Nanobody design against a phage integrase N-terminal SAM-like domain

The target was a phage integrase N-terminal SAM-like domain-containing protein from Lactobacillales.

Target sequence: MQLEQLVKEYLLELKLENYSKRTIETYRQHINKFISFYKEEIDTDLDIDNISKIHYKLFISQLLDNSLRATYINAILKSNKALWNYLVLERVLKTSPMDSIKLLKEDKQTLTTFKQGNKEYVKCLENGHLFRC

Starting nanobody, numbered sequentially like the target: QVQLVESGGGLVQAGGSLRLSCAASESTSSIEFIGWFRQAPGPEREFVATITWDNDKTYYRNSVKGRFTISRDNAKNTVYLQMNNMKPEDTAVYYCAAFLKEPDDDVAVPLYWGQGTQVTVSS

Here is the predicted structure of the unmutated complex.
């Protein structure tokens, strides 16, 4: 059973559940990053019975090697986990290849606090400029 | 800490064979799998082959299937990459990497890299 066909079915299910077009497109892009990795590095045949946790660990290592931020990588992983959880729920698979895949520790943005009067404020960055959150 | 030492790189003619070795140091009980990666001038590192430490299950990049064989000598804590029918496009620095089992408080993909060994295939 081919992953690309199952992804089409999953994204249709999200549409029927009234997810926004932007959310569905984000899920599609995140899942397609794994599909592109798999086709380029592993095999053009995307039979779900051959996809294992090893392939996801190789995928994560490539994303890290490309200097992508942990928050972005985690967003990709969450979308992929949602797909495989759906396939297990629909009994297409017994177990997900991502069951043992942990999210990365996220770097917290350094927030600078300052006081104005007796109140304490947090500064945020936007377009290179500090502002009050 | 796992330390990896690669060896066996060199110059080979197209159609020839070469065998790479990756010796893993102490702490090998923490290894989940070892992989070979390569980097040609310009492009990013690409996956070549992996072998799982506990049950010797192998995974290959599609373009090397049938030409390359990854294997392990458990007694020596050493992983081998036998490269047969080599082509000029196999020219790269080959890296060994150990992917560790997830520790209790750690990241999703803890891994360690070797220093790399040059492989050059002349036409």
């Amino acid at each position: 059973m081919q992953l690309e066909q199952l992804v089409k079915e999953y994204l249709l299910e999200l549409k029927l559940e009234n997810y926004s077009k932007r959310t569905i497109e984000t899920y599609r892009q995140h899942i397609n990053k794994f599909i592109s990795f798999y086709k380029e590095e592993i095999d053009t045949d995307l039979d779900i019975d051959n996809i294992s946790k090893i392939h996801y660990k190789l995928f994560i290592s490539q994303l890290l090697d490309n200097s992508l931020r942990a928050t972005y990588i985690n967003a990709i992983l969450k979308s992929n986990k949602a797909l495989w959880n759906y396939l297990v729920l629909e009994r297409v698979l017994k177990t997900s290849p991502m069951d043992s895949i942990k999210l990365l520790k996220e770097d917290k943005q350094t927030l600078t606090t300052f006081k104005q009067g007796n109140k304490e404020y947090v500064k945020c960055l936007e377009n290179g400029h500090l502002f009050r959150c | 800490q796992v330390q990896l030492v690669e060896s066996g790189g060199g110059l080979v003619q197209a159609g020839g064979s070469l065998r790479l070795s990756c010796a893993a140091s102490e702490s090998t009980s923490s290894i989940e799998f070892i992989g070979w990666f390569r980097q040609a001038p310009g492009p990013e590192r690409e996956f070549v082959a992996t072998i799982t430490w506990d049950n010797d299950k192998t995974y290959y990049r599609n373009s090397v299937k049938g030409r390359f064989t990854i294997s392990r000598d458990n007694a020596k804590n050493t992983v081998y990459l036998q490269m047969n029918n080599m082509k000029p496009e196999d020219t790269a620095v080959y890296y060994c990497a150990a992917f560790l089992k997830e520790p209790d408080d750690d990241v999703a993909v803890p891994l360690y890299w070797g220093q790399g060994t040059q492989v050059t295939v002349s036409s």

All structures and binding outcomes described here came from computation, not from measurement.

1. The first variant carried E102Y in CDR3 of the starting nanobody. E102 had formed a salt bridge with target K57 and rested against target K102. The substitution was predicted to impair binding severely. Y102 found no stable partner, the pose shifted, and nanobody F47 and R61 lost their hydrogen bonds at target E41 and E40, respectively. A neutral ring probably could not replace a carboxylate lying between lysines. The starting design remained the best design so far.

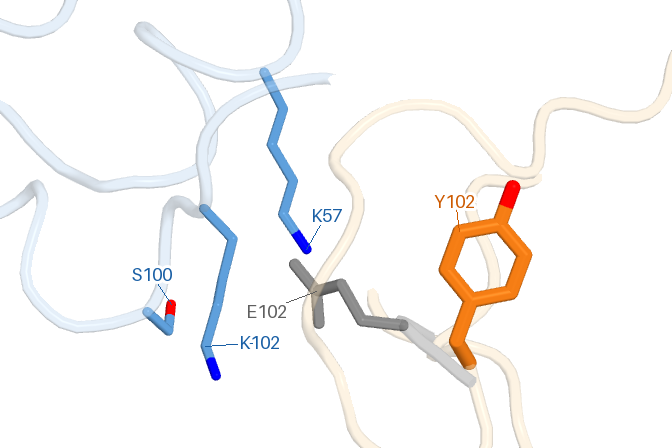
E102Y beside target K57, S100 and K102, with the old side chain in gray, the new one in orange and target residues in blue. Dashes in these pictures mark polar contacts in a single prediction; the text goes by what most predictions agree on, which may be fewer bonds.

2. F33M/D105R/A108M combined a CDR1 substitution with two in CDR3. F33 had lain against target I54 and K57, D105 had grazed target K105, and A108 had been in faint contact with target K57 and residues 102 to 104. The predicted effect was negative, and the variant was dropped. M108 reached target L64 and L104, but M33 kept only I54, and R105 merely brushed target K102. Losing the ring beside K57 or bringing a positive charge toward lysines may have outweighed the new packing, though the effects could not be separated.

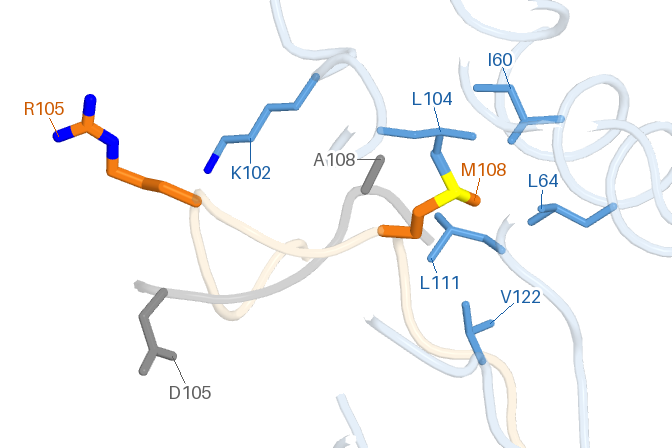
A108M and D105R near target I60, L64, K102 and L104, with the old nanobody laid onto the new pose.

3. W53L replaced a CDR2 tryptophan that had no lasting contact with the target. It was predicted to be harmless but offered no gain, so W53 stayed. L53 also made no stable contact, which suggested that this side chain contributed little. Nanobody E32 stopped packing against target K57, R61 lost its hydrogen bond to the target E40 backbone, and N62 left target D43, all without evident cost.

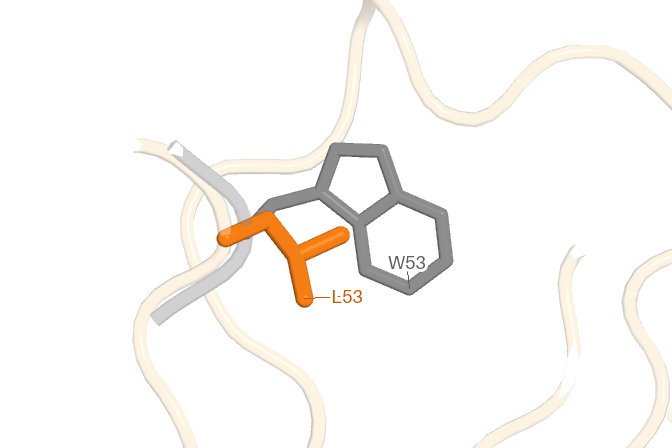
W53L, with the old nanobody laid onto the new pose and no target residue close enough to be drawn.

4. E32Y changed the CDR1 glutamate that had formed salt bridges with target K53 and K57 and also lay along the K57 side chain. This variant was a far poorer predicted binder and was discarded. It could not be placed reliably on the target, so no new contacts could be assigned. As at nanobody position 102, the likely cause was the loss of a negative charge facing lysines, although the bulk of tyrosine may have contributed.

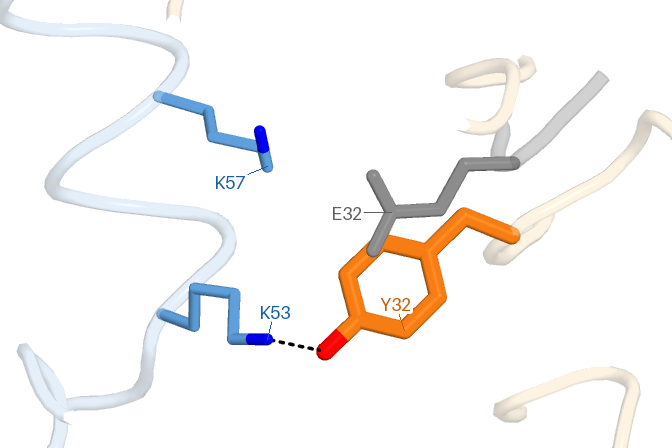
E32Y with target K53 and K57.

5. E32S/Y59G/P103M altered all three CDRs. E32 had paired with target K53 and K57, Y59 in CDR2 had covered target I54 and H55, and P103 in CDR3 had had no regular partner. The combination was computed to be strongly unfavorable and was not kept. No dependable pose emerged. Serine removed the charge at position 32 and glycine removed the side chain at 59, and either could have been damaging, as could freeing the loop from its proline.

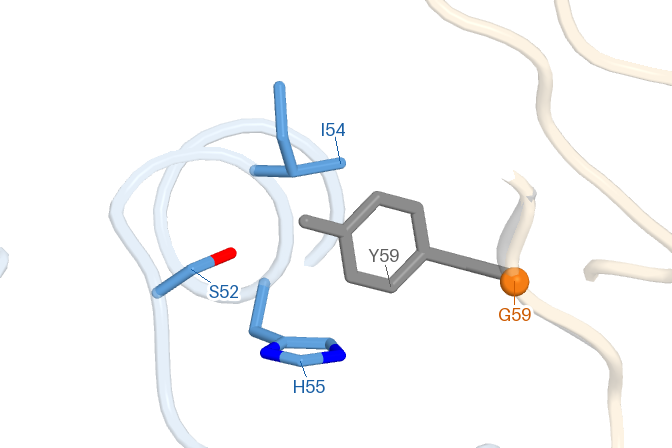
Y59G near target S52, I54 and H55, with the variant laid onto the earlier design's pose.

6. Next came T50M/Y59W/F99P. In CDR2, T50 had lightly touched target I54 and L58, and Y59 had sat against target I54 and H55. F99 in CDR3 had packed against target L58 and S61. The predicted effect was strongly negative, and the starting design stood. The position of the nanobody on the target became uncertain. Two larger side chains may have crowded the area around I54, while proline removed an aromatic contact and may have distorted the base of CDR3.

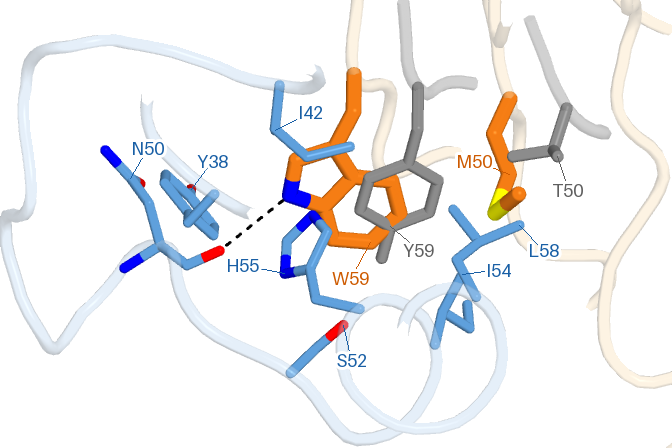
Y59W and T50M among target residues including I42, S52, I54, H55 and L58.

7. F33L, made alone, exchanged the CDR1 ring that had spanned target I54 and K57 for a smaller, branched side chain. It was predicted to impair binding greatly and was set aside. L33 still touched I54 but no longer packed against K57. Farther away, nanobody R61 and N62 lost their hydrogen bonds to the target backbone at E40 and I42, and N62 left target D43. Hydrophobicity alone was apparently insufficient, and the reach and flat shape of phenylalanine probably helped seat the nanobody.

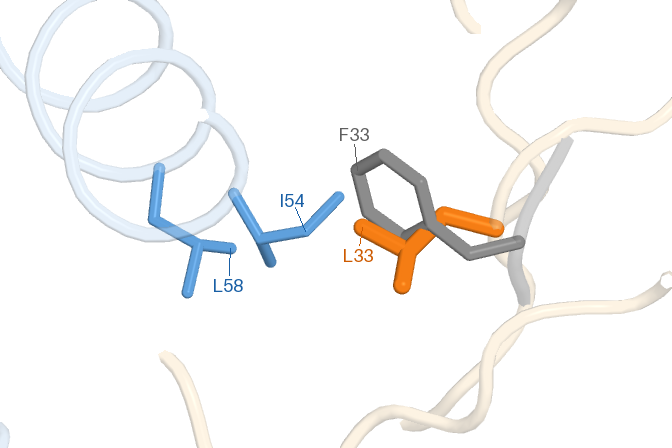
F33L with target I54 and L58, the old nanobody laid onto the new pose.

8. F33E put a negative charge in place of the same ring, next to target I54 and K57. This too gave a much poorer predicted binder, and F33 was retained. E33 touched I54 and hydrogen bonded to target S52, but did not pair with K57. The pose moved, and nanobody E32 traded its K57 salt bridge for a hydrogen bond to target S100. Nanobody F47 gained contact with target H55 but lost its backbone hydrogen bond to target E41, while T50 settled against I54. Despite the nearby lysines, position 33 seemed to need nonpolar packing more than charge.

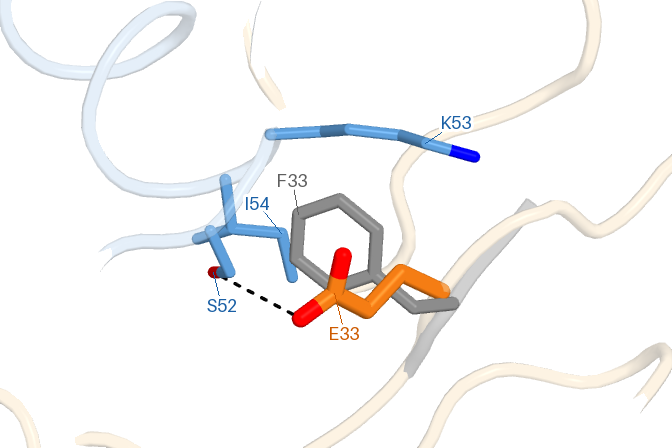
F33E with target S52, K53 and I54, the old nanobody laid onto the new pose.

9. In F33K/P103I/D105E, the ring against target I54 and K57 became a lysine. The CDR3 substitutions affected P103, which had had no stable contact, and D105, which had only skimmed target K105. Together they were computed to be highly unfavorable and were not carried forward. No trustworthy pose was obtained. Loss of F33 was a plausible cause given the two preceding variants, and repulsion from target K53 and K57 may have added to it, but the CDR3 changes could not be cleared.

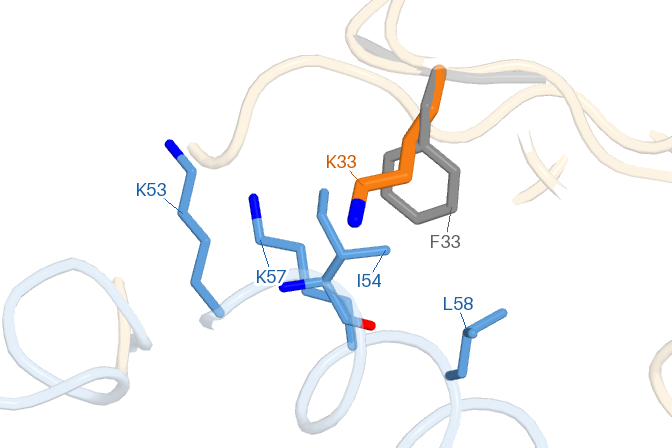
F33K near target K53, I54, K57 and L58, with the variant laid onto the earlier design's pose.

10. Y59W was then tried by itself, enlarging the CDR2 side chain that had covered target I54 and H55. The predicted effect was sharply negative, leaving the starting design in place. Again the nanobody had no well-defined pose. The indole may have been too broad for this site. This substitution alone could have accounted for the result of variant 6, which therefore said little about T50M or F99P.

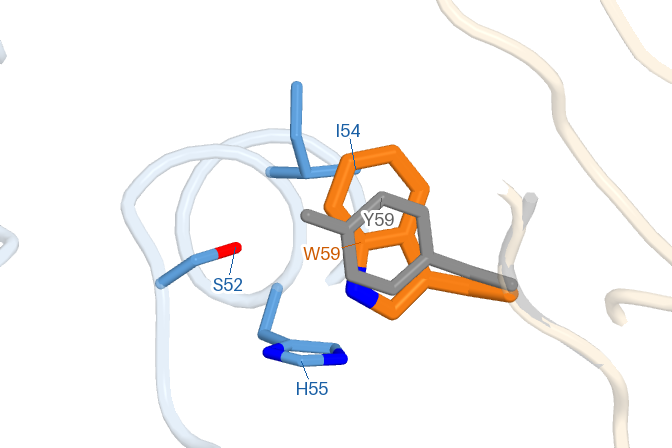
Y59W near target S52, I54 and H55, with the variant laid onto the earlier design's pose.

11. L111T placed a small polar residue late in CDR3, where leucine had only just reached target S61. It was predicted to improve binding, and the variant became the best design so far. T111 made no persistent target contact, while nanobody T52 in CDR2 began to pack against target I54. The contacts at position 111 did not explain the gain, though an indirect effect on how the loops sat was possible.

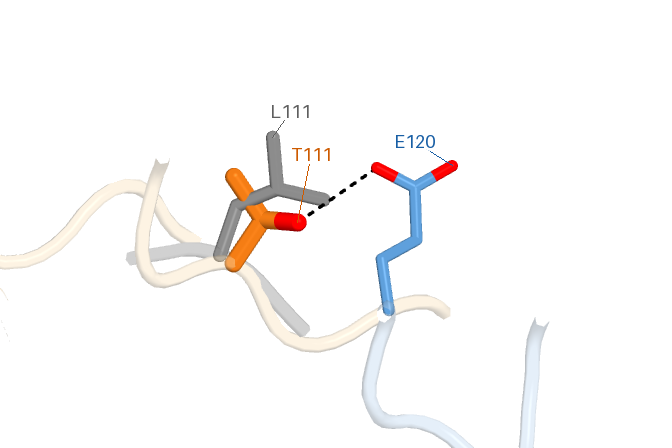
L111T with target E120, the old nanobody laid onto the new pose.

12. T50L was added to the L111T design, at a CDR2 position that had been in marginal contact with target I54 and L58. Predicted binding was essentially unchanged, and the substitution was not adopted. L50 packed against both residues, but the pose shifted. Nanobody E32 and F33 stopped packing against target K57, the backbone hydrogen bond to target E41 passed from nanobody F47 to N62, and nanobody E46 came close to the like-charged E41. The added hydrophobic contact was probably offset by a worse fit elsewhere.

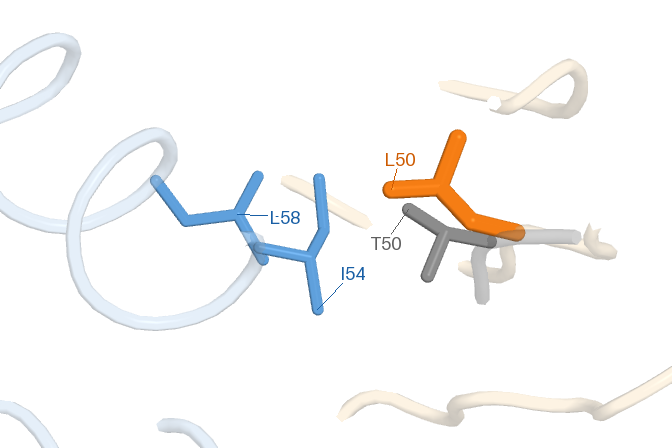
T50L with target I54 and L58.

13. F33W/Y59I/D106T was also built on the L111T design. There, F33 had contacted target I54, K57 and L58, Y59 had hydrogen bonded to target S52 and packed against S52, I54 and H55, and D106 in CDR3 had had no stable partner. The set was predicted to impair binding and was dropped. In a shifted pose, W33 kept I54 and L58 but lost K57, I59 touched target I42, I54 and H55, and T106 grazed target K102. Nanobody V107 replaced A108 against target L104, and E32 and T52 lost their packing on K57 and I54, respectively. The earlier results at position 33 made F33W a suspect, but it was not tested alone.

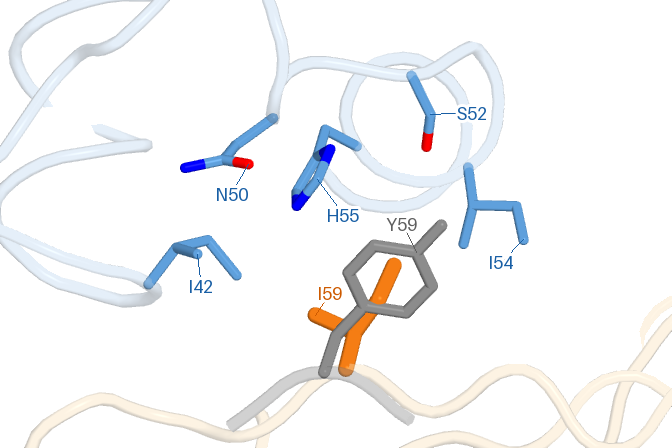
Y59I with target I42, N50, S52, I54 and H55.

14. Y112T, again on the L111T design, replaced a tyrosine at the end of CDR3 that had not consistently touched the target. The substitution was computed to be favorable, making L111T/Y112T the best design so far. T112 had no stable target contact either, so the contacts offered no explanation. As with its neighbor, a smaller side chain may have let CDR3 settle differently.

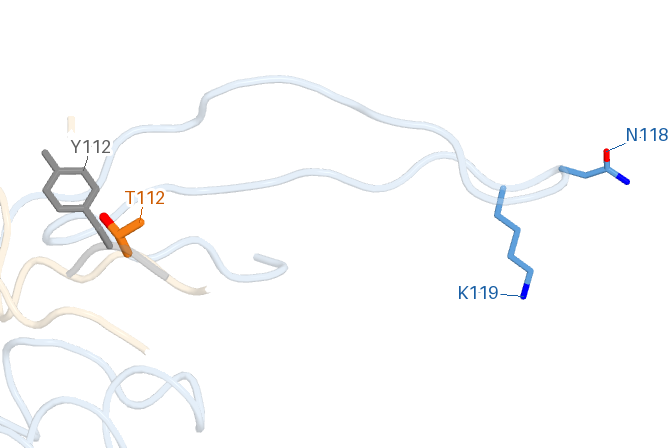
Y112T with target N118 and K119.

15. N55D/Y59I/D106G was introduced into the L111T/Y112T design. N55 in CDR2 had had no regular partner, and Y59 had hydrogen bonded to target S52 while lying against S52, I54 and H55. In this background, D106 had formed a salt bridge with target K105. The variant was a better predicted binder, and all three substitutions were kept. D55 made no stable contact, I59 retained I54 and H55 but gave up S52, and G106 only brushed K105. Elsewhere, nanobody D105 gained a backbone hydrogen bond to target K105, V109 packed against target K57, and T50 packed against target L58. Glycine may have let CDR3 fit more closely, but no single substitution could be credited. Since Y59I also appeared in variant 13, its effect alone remained unknown.

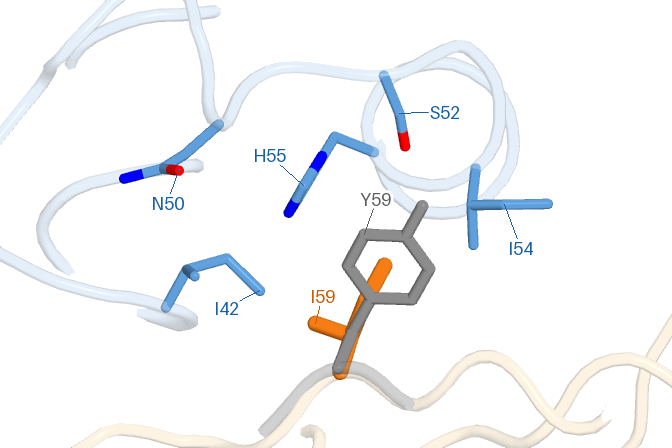
Y59I among target I42, N50, S52, I54 and H55.

The best design overall carried N55D/Y59I/D106G/L111T/Y112T. It was a far better predicted binder than the starting nanobody, and its interface was modelled with confidence.

Final nanobody: QVQLVESGGGLVQAGGSLRLSCAASESTSSIEFIGWFRQAPGPEREFVATITWDDDKTIYRNSVKGRFTISRDNAKNTVYLQMNNMKPEDTAVYYCAAFLKEPDDGVAVPTTWGQGTQVTVSS

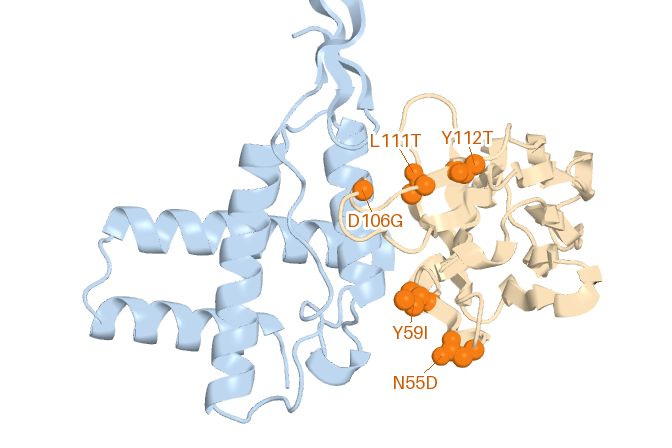
The final complex, with the target in pale blue, the nanobody in pale orange and the side chains that differ from the start as orange spheres.

The predictions favored a binder that covered the target's helical face from K53 to S61 with well-fitted nonpolar side chains and met its lysines with acidic ones. Nanobody E32 paired with target K53 and K57, and tyrosine was poorly tolerated there. The same held for E102, although its salt bridge was not among the final contacts. Phenylalanine was preferred at position 33, against target I54 and K57, and every variant that replaced it was a poorer predicted binder. Position 59, over target I54 and H55, accepted tyrosine or, in the final combination, isoleucine, but not tryptophan. Nanobody F37, F47, T50 and F99 surrounded target L58, where enlarging T50 to leucine brought no net gain.

At one edge, nanobody framework residues F47, R61 and N62 held target E40 to D43 through hydrogen bonds involving the backbone and a salt bridge from R61 to E41, though none was substituted to test its importance. At the other, CDR3 residues D105, V107, A108 and V109 met target K57, I60, L104, K105, N127 and G128. The predictions favored threonine at nanobody positions 111 and 112 and, as part of a set, aspartate at 55 and glycine at 106. They argued against removing the acids that faced the target's lysines, altering F33, or adding bulk at position 59.